A nanobody against a Paraburkholderia protein-glutamate methylesterase

A tryptophan near the N terminus marked one side of the site on the target, a protein-glutamate methylesterase from Paraburkholderia (possibly a single domain of it).

Target sequence: MGWQTVISWLLASTGGLDALSTLVSGLAQDFPAALLIVLHTAPSSPRLLAAIVSRSTSLPVRYAEDGDTLENGCIFIAPPDCHMIVRDPCHLGSDCGPKVQFVRPSIDKLFESVAQVFGTGAIGVVLSGRAHDGSNGLSAITAAGGVGVVQDPLDARAAEMPASAIAGGHPKFVLPVVQIAALLSRLVQEEIDS

Starting nanobody: QVQLQESGGGLVQAGGSLRLSCAASGTVSNINWEGWYRQAPGKQREWVAGINDNGYITYADFVKGRFTISRDNAKNTVFLQMNSLKPEDTAVYYCNRLVGRYTLRPGPWGKGTQVTVSS

Backbone model:
């Protein structure tokens, strides 16, 4: 109960949901990490993203609630109107404070909390989107010794968010989305096998 | 392999204080978190406080500022200063480490140290 691998994902409106769906479809059943997702799709109709993402994966997908326990093989989507954060190695939390760069939930808030809690074990992934949320948070992940991963801007329907994340976040990997699932699997599987 | 030994528990009156120690012998790499857990009779083991390899500290909500975790790296020892103790803090207290980089796993559990808080 409390030993989780956390992979924080940033997604934005244009092409982000498609990129996310491709990425999660490449993850094995019982993937040994908790996946935390912030999506900037506007307008977000009622909480439908969990159902949409669930069509691409056998992993359970749900919206996060304050105090939720992190569980490997679970995908948590940040609810509207509050920032999703990691409070400790075992628990998620909500921070319903002000918008950050005009967004709530904010990818930067999530990534900063993941960097703080998981340090060298933090993994941040930035996919297709507009706007610049995620760049400062990815920088925090890499400064903590974690791994930044960004969808190749040439592969993204909306390259602005990936390009901003590369410039400010200094990611270790820049890859087409079809290769990111294999990278994540390799990182967590090699540690388990060791 | 690492051995963890908890000490410092005992019987104390409500409002009192105790200082728990966790001494580690042996060597392990890839320590991500060091922390304290507790288990009351009939309940699941729950996280109390932790400090990670970057020095970041978190506490469970029920702590509410009453406990302080600290670490002496030179002595390979982690401490839990427990103040303003309440009867509901009665439990066996364990230290443990989460090891690994991407997949965090607890090490072997010790016997723990009993803390009993009388009203």
């Amino acid at each position: 109960m409390g030993w989780q691998t956390v992979i924080s994902w940033l997604l934005a409106s244009t092409g982000g949901l498609d990129a996310l769906s491709t990425l999660v479809s490449g993850l094995a059943q019982d993937f040994p990490a908790a996946l935390l997702i912030v999506l900037h799709t506007a307008p977000s109709s009622p909480r439908l993203l969990a159902a949409i993402v669930s069509r691409s994966t056998s992993l359970p997908v749900r919206y996060a609630e304050d105090g939720d326990t992190l569980e490997n093989g679970c995908i948590f989507i940040a609810p509207p109107d509050c920032h999703m954060i990691v409070r400790d190695p075992c628990h998620l939390g909500s921070d319903c404070g002000p918008k950050v760069q005009f967004v709530r939930p904010s990818i930067d808030k999530l990534f900063e909390s993941v960097a703080q809690v998981f340090g060298t074990g933090a993994i941040g992934v930035v996919l297709s989107g507009r706007a610049h949320d995620g760049s400062n948070g990815l920088s925090a992940i890499t400064a903590a010794g974690g791994v930044g991963v960004v969808q190749d801007p040439l592969d993204a329907r909306a390259a602005e968010m990936p390009a901003s994340a590369i410039a400010g976040g200094h990611p270790k990997f820049v890859l087409p989305v079809v290769q990111i699932a294999a990278l994540l699997s390799r990182l967590v599987q090699e540690e388990i096998d060791s | 392999q690492v051995q963890l030994q908890e000490s410092g528990g005992g019987l104390v009156q409500a409002g009192g204080s105790l200082r728990l120690s966790c001494a580690a012998s042996g060597t392990v790499s890839n320590i991500n978190w060091e922390g304290w857990y507790r288990q009351a009779p009939g309940k699941q083991r729950e996280w109390v406080a932790g400090i990670n390899d970057n020095g970041y500290i978190t506490y469970a909500d029920f702590v509410k500022g009453r406990f302080t975790i600290s670490r002496d790296n030179a002595k390979n020892t982690v401490f839990l200063q427990m103040n303003s103790l309440k009867p509901e803090d009665t439990a066996v207290y364990y230290c443990n480490r989460l090891v690994g980089r991407y997949t965090l796993r607890p090490g072997p559990w010790g016997k723990g140290t009993q803390v009993t808080v009388s009203s």

All structures and binding outcomes here were computational estimates, and none was measured. Numbering is sequential along each chain, and swaps always refer to the binder.

At the start, binder W33 and L98 lay against target P89, with W33 and CDR2 also meeting the helical residue V117. CDR3 covered target W3, F118 and L187 and made backbone hydrogen bonds to target E191. Each candidate was built from the working design, the best up to that point, and compared with it.

1. N32R was predicted to be beneficial. In CDR1, the asparagine had only grazed target V117 and F118, whereas arginine hydrogen-bonded to the F118 backbone, probably thanks to its longer reach. Elsewhere, binder T58 met target D88, and binder D61 came near the like-charged target D66. This candidate became the working design.

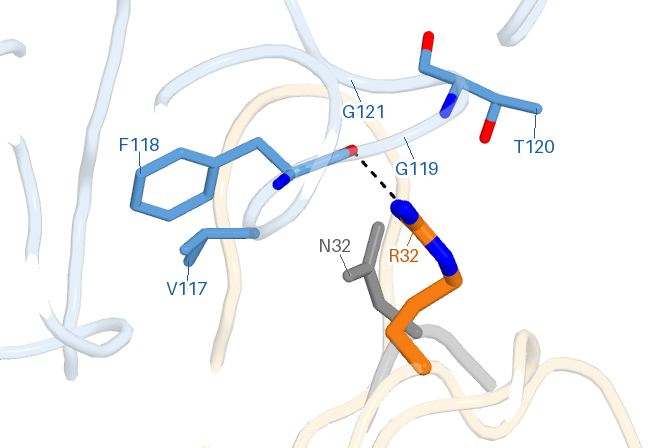
N32R beside target V117 to G121, with the old side chain gray, the new one orange and target residues blue. Here and below, any dashes link polar atoms that lie close in one sampled model; the text goes by what most predictions agree on, which may be fewer bonds.

2. P106L, in CDR3, was predicted to be strongly deleterious. Proline had rested on target W3; leucine met target C90 instead, and the nanobody repositioned. Binder Y37 gained a hydrogen bond to target D88, but binder R32 and W33 lost theirs to the target backbone. Removing the rigid proline may have let the loop rearrange. The swap was set aside.

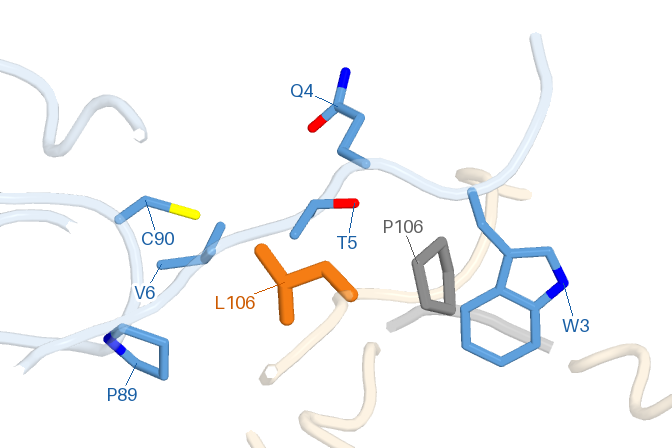
P106L with target W3, Q4, P89 and C90.

3. For Y102R, the prediction was strongly deleterious. This CDR3 tyrosine had lain among target G121, I123, V147 and L187. Arginine kept most of that contact but lost V147 and the backbone hydrogen bond to target E191, while binder R101 let go of target T120 and G145. A charged side chain probably suited this nonpolar patch poorly, and tyrosine stayed.

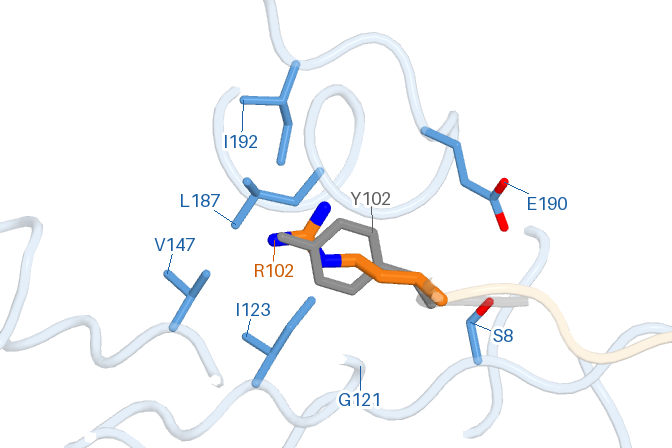
Y102R with target G121, I123, V147 and L187.

4. Y102V was predicted to be highly deleterious. Valine preserved the backbone bond to target E191 but gave up the tyrosine's side-chain contacts. Together with the arginine result, this suggested that the patch needed both bulk and a largely nonpolar surface. The working design was unchanged.

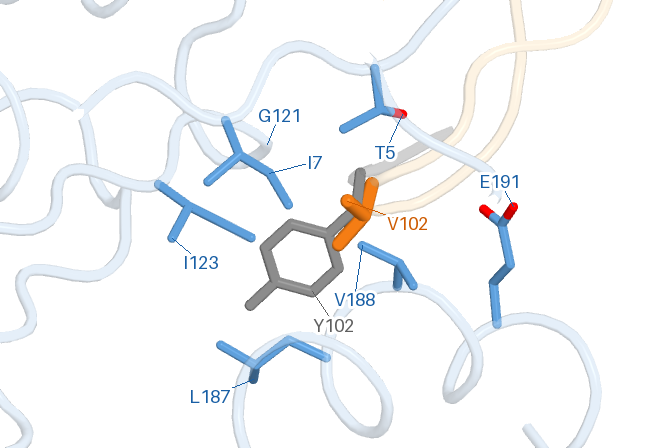
Y102V with target G121, I123, L187 and E191.

5. W33Y, in CDR1, was predicted to be markedly deleterious. Tryptophan had bridged target P89 and V117 and hydrogen-bonded to the V117 backbone; tyrosine touched only P89. Binder R32 also lost its bond to target F118, although binder D53 gained contact with target T120. The smaller ring apparently could not span the gap, so tryptophan remained.

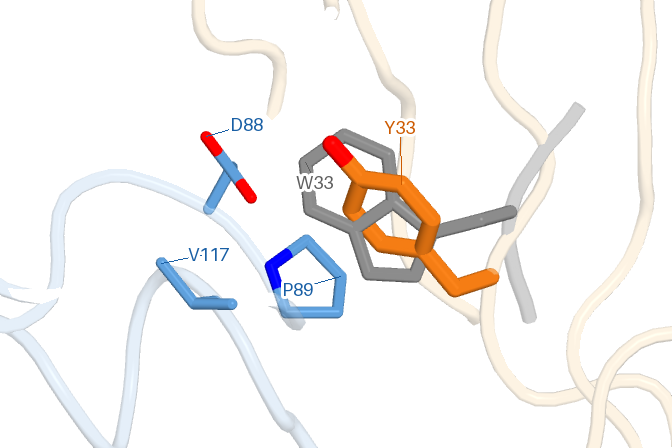
W33Y with target D88, P89 and V117.

6. Y56F/T103V/P106L/G107L was predicted to be beneficial. In CDR3, threonine 103 had offered only a backbone bond to target E191; valine kept it and nestled against target T5, P32, V188 and E191, plausibly a good setting for a nonpolar branch. In CDR2, F56 retained target Q116 but left V117. Binder L106 traded proline's hold on target W3 for glancing contacts, and position 107 stayed clear of the target. The nanobody moved: framework Y37 bonded to target D88, while binder R32 and W33 lost their bonds to the target backbone. No one swap could be credited, though P106L, deleterious alone, evidently behaved differently in company. All four entered the working design.

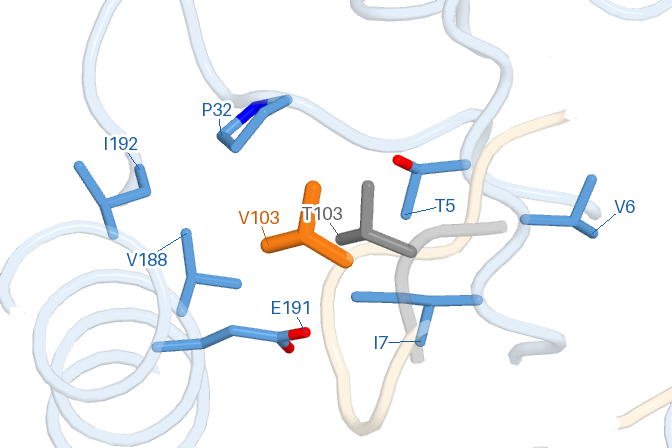
T103V with target T5, P32, V188 and E191.

7. The prediction for W33L was strongly deleterious. Tryptophan still lay across target P89 and V117 in the new orientation, and with leucine no reliable complex emerged. As with tyrosine, a smaller side chain seemed unable to replace the broad indole ring. The candidate was dropped.

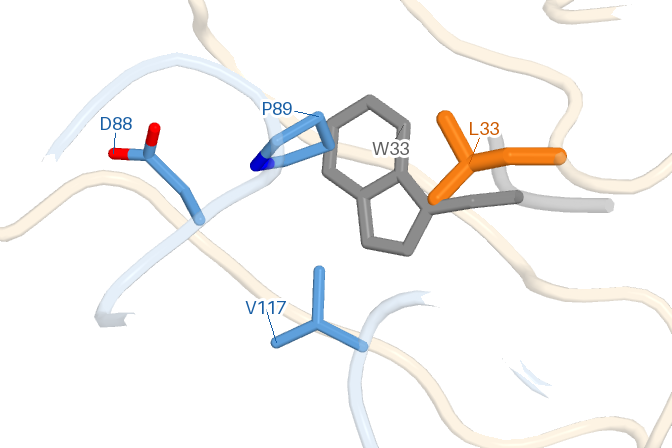
W33L with target D88, P89 and V117.

8. N52Y/N54Q/Y102N/L104Y was predicted to be severely deleterious. In CDR2, N52 had hydrogen-bonded to the backbone of target A115 and Q116, and N54 to that of target A144. In CDR3, Y102 had touched target L187, and L104 target F118 and G121. The candidate had no dependable placement, leaving the responsible swap unknown, and it was discarded.

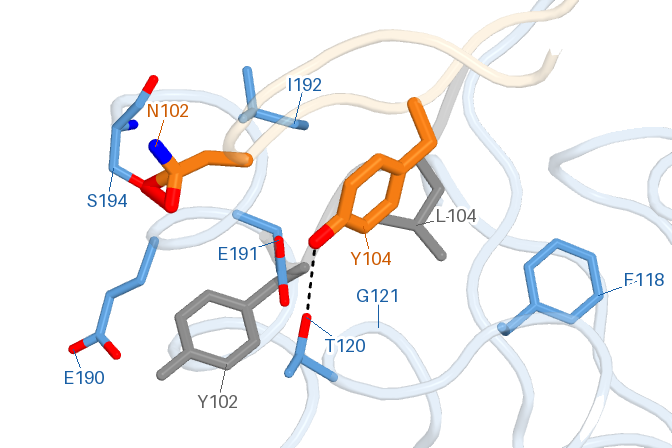
L104Y and Y102N with target F118, T120, G121 and E191.

9. N52I was predicted to be strongly deleterious. The asparagine had fitted against target Q116 and G119 while bonding to the backbone at the helix end. Isoleucine's branched side chain cannot hydrogen-bond, which may explain why the binding mode became uncertain. Asparagine was kept.

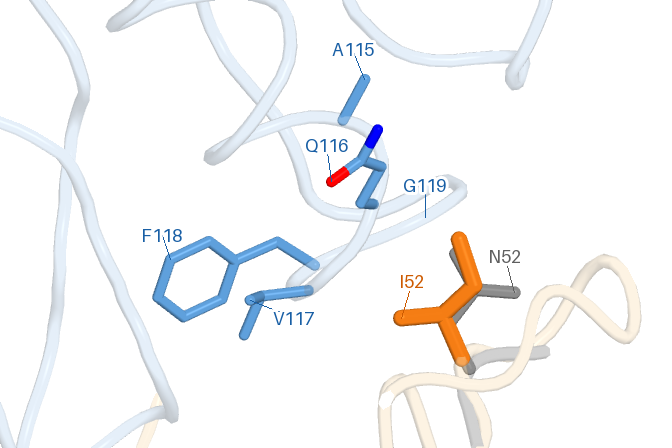
N52I, overlaid on the earlier design's pose, with target A115 to G119.

10. For W33I/R101K/Y102E/L104D, a large deleterious effect was predicted. The swaps removed the indole over target P89 and V117 and put acids where binder Y102 and L104 had met nonpolar surface near the acidic target E191. Binder R101 had bonded to E191 only through its backbone. No credible complex was found, so burial of charge and repulsion remained only possible causes. Nothing was carried forward.

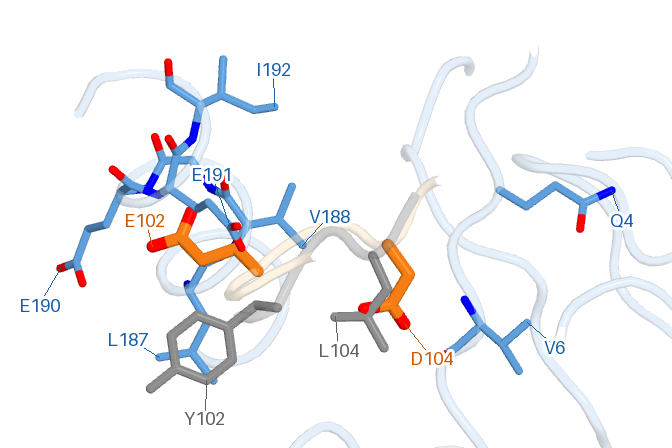
L104D and Y102E, overlaid on the earlier design's pose, with target Q4, L187, V188 and E191.

11. R32K/F56D/L98M/L106D was predicted to be highly deleterious. Binder R32 had bonded to target T120 and touched G121; lysine merely brushed T120. Binder D56 still met target Q116, M98 kept target P89 but lost F118, and D106 settled against target Q4. Binder Y37 also lost packing against target D88 and C90. These scattered losses could not be traced to one swap, and the working design stood.

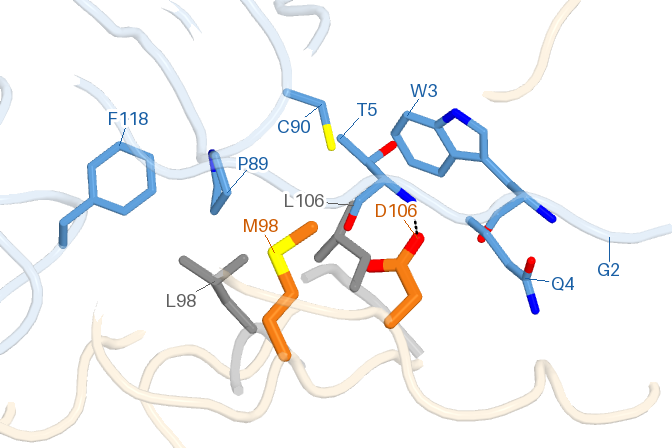
L98M and L106D with target W3, Q4, P89, C90 and F118.

12. R32H/W33M/N52Q/D53Q was predicted to be markedly deleterious. The original CDR1 and CDR2 residues had gripped the target from A115 to G121, with binder D53 hydrogen-bonding to both the side chain and backbone of target T120. The candidate could not be placed reliably and was dropped. Even similar side chains may have lacked the geometry this stretch required, though no swap was isolated.

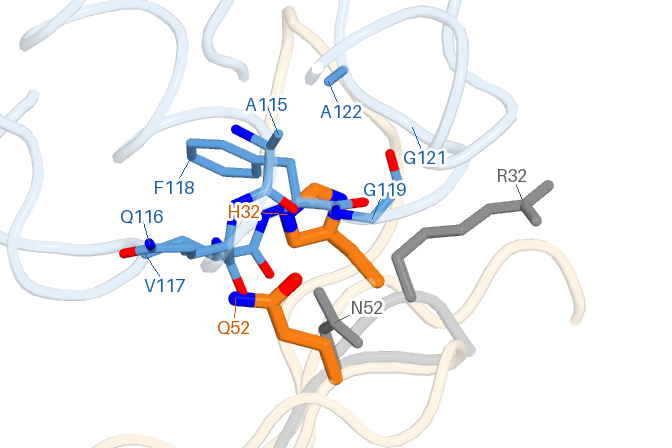
N52Q and R32H, overlaid on the earlier design's pose, with target A115 to G119 and G121.

13. For L106V, the prediction was strongly deleterious. Leucine had only skimmed target G2, W3, Q4, P89 and C90, and valine skimmed just G2 and W3. Binder Y37 lost packing against target D88 and C90, and binder R32 left target G121. Such light direct contacts hardly explained the size of the effect, so leucine, which stayed, may have supported its neighbours.

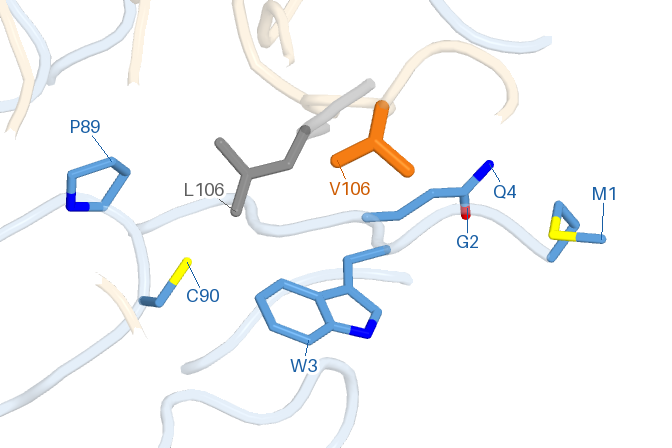
L106V with target G2, W3, Q4, P89 and C90.

14. L106G was predicted to be severely deleterious. Glycine also grazed only target G2 and W3. Binder Y37 lost its bond to target D88, and binder W33 slipped off target V117, although binder R101 and Y102 gained contacts. As with valine, a shorter residue appeared to loosen the surrounding interface. Leucine was retained.

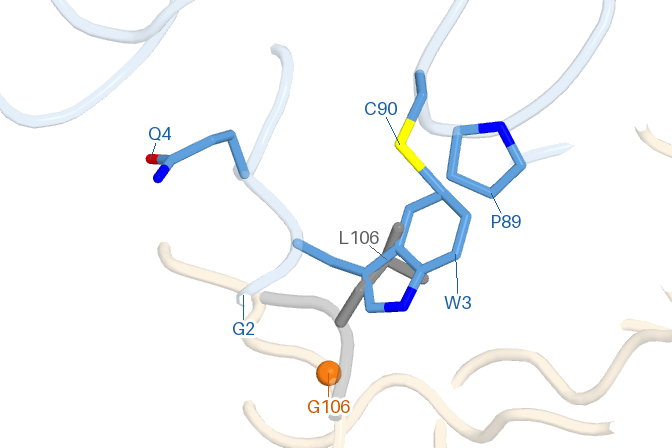
L106G with target G2, W3, Q4, P89 and C90.

15. N52S/D53Y/L98Q/L106Y was predicted to be strongly deleterious. It replaced the CDR2 side chains bonded to target A115, Q116 and T120, made position 98 polar beside target P89 and F118, and enlarged position 106. Any of these could have mattered, but no trustworthy complex was available to show which. The working design stayed.

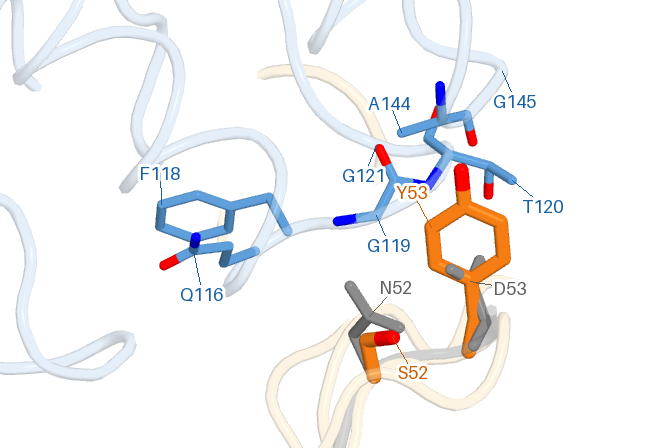
N52S and D53Y, overlaid on the earlier design's pose, with target Q116, G119, T120 and A144.

16. R32F/N52D/Y102H/L104E was predicted to be highly deleterious. Phenylalanine could not supply binder R32's hydrogen bond to target T120, and aspartate lacked N52's donor for backbone carbonyls. Histidine shrank the ring near target L187, and glutamate replaced the leucine against target F118. The binding mode was unresolved, leaving these explanations tentative, and the candidate was discarded.

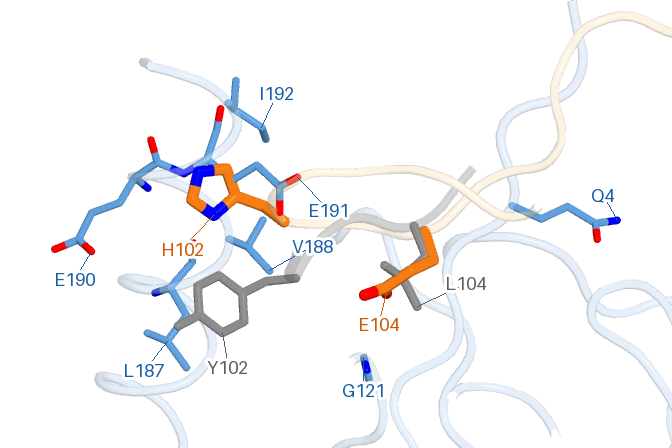
L104E and Y102H, overlaid on the earlier design's pose, with target Q4, G121, L187 and E191.

The best design overall was candidate 6, carrying N32R/Y56F/T103V/P106L/G107L. It was predicted to be far better than the start, with a confidently modelled interface.

Final nanobody: QVQLQESGGGLVQAGGSLRLSCAASGTVSNIRWEGWYRQAPGKQREWVAGINDNGFITYADFVKGRFTISRDNAKNTVFLQMNSLKPEDTAVYYCNRLVGRYVLRLLPWGKGTQVTVSS

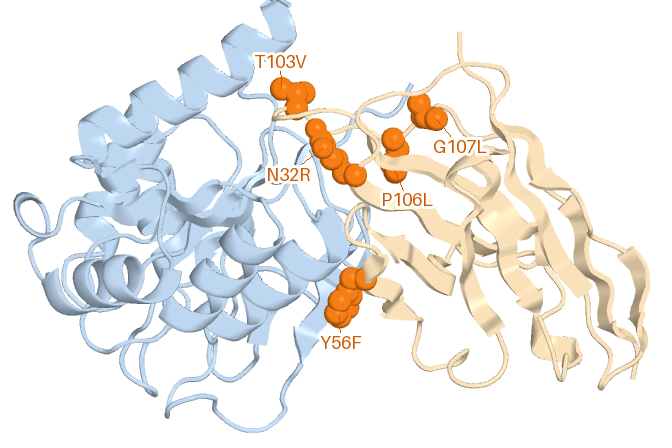
The final complex, with the target pale blue, the binder pale orange and side chains that differ from the start as orange spheres.

For this target, the predictions favored a broad indole at binder position 33 across target P89 and V117, and polar side chains along the adjoining helix end and loop: arginine at binder 32 near target T120, and asparagine at 52 for the backbone of target A115 and Q116. In CDR3, they favored tyrosine at 102 by target L187 and, once the accompanying swaps were present, leucine at 106. Binder Y37, D53, L98, V103 and L104 also carried the modelled interface, as did CDR3 backbone bonds to target Q4, T5 and E191, though none was tested alone. The predictions argued against shrinking binder 33, 102 or 106, making 52 nonpolar, or placing charge at 102 and, less certainly, 104.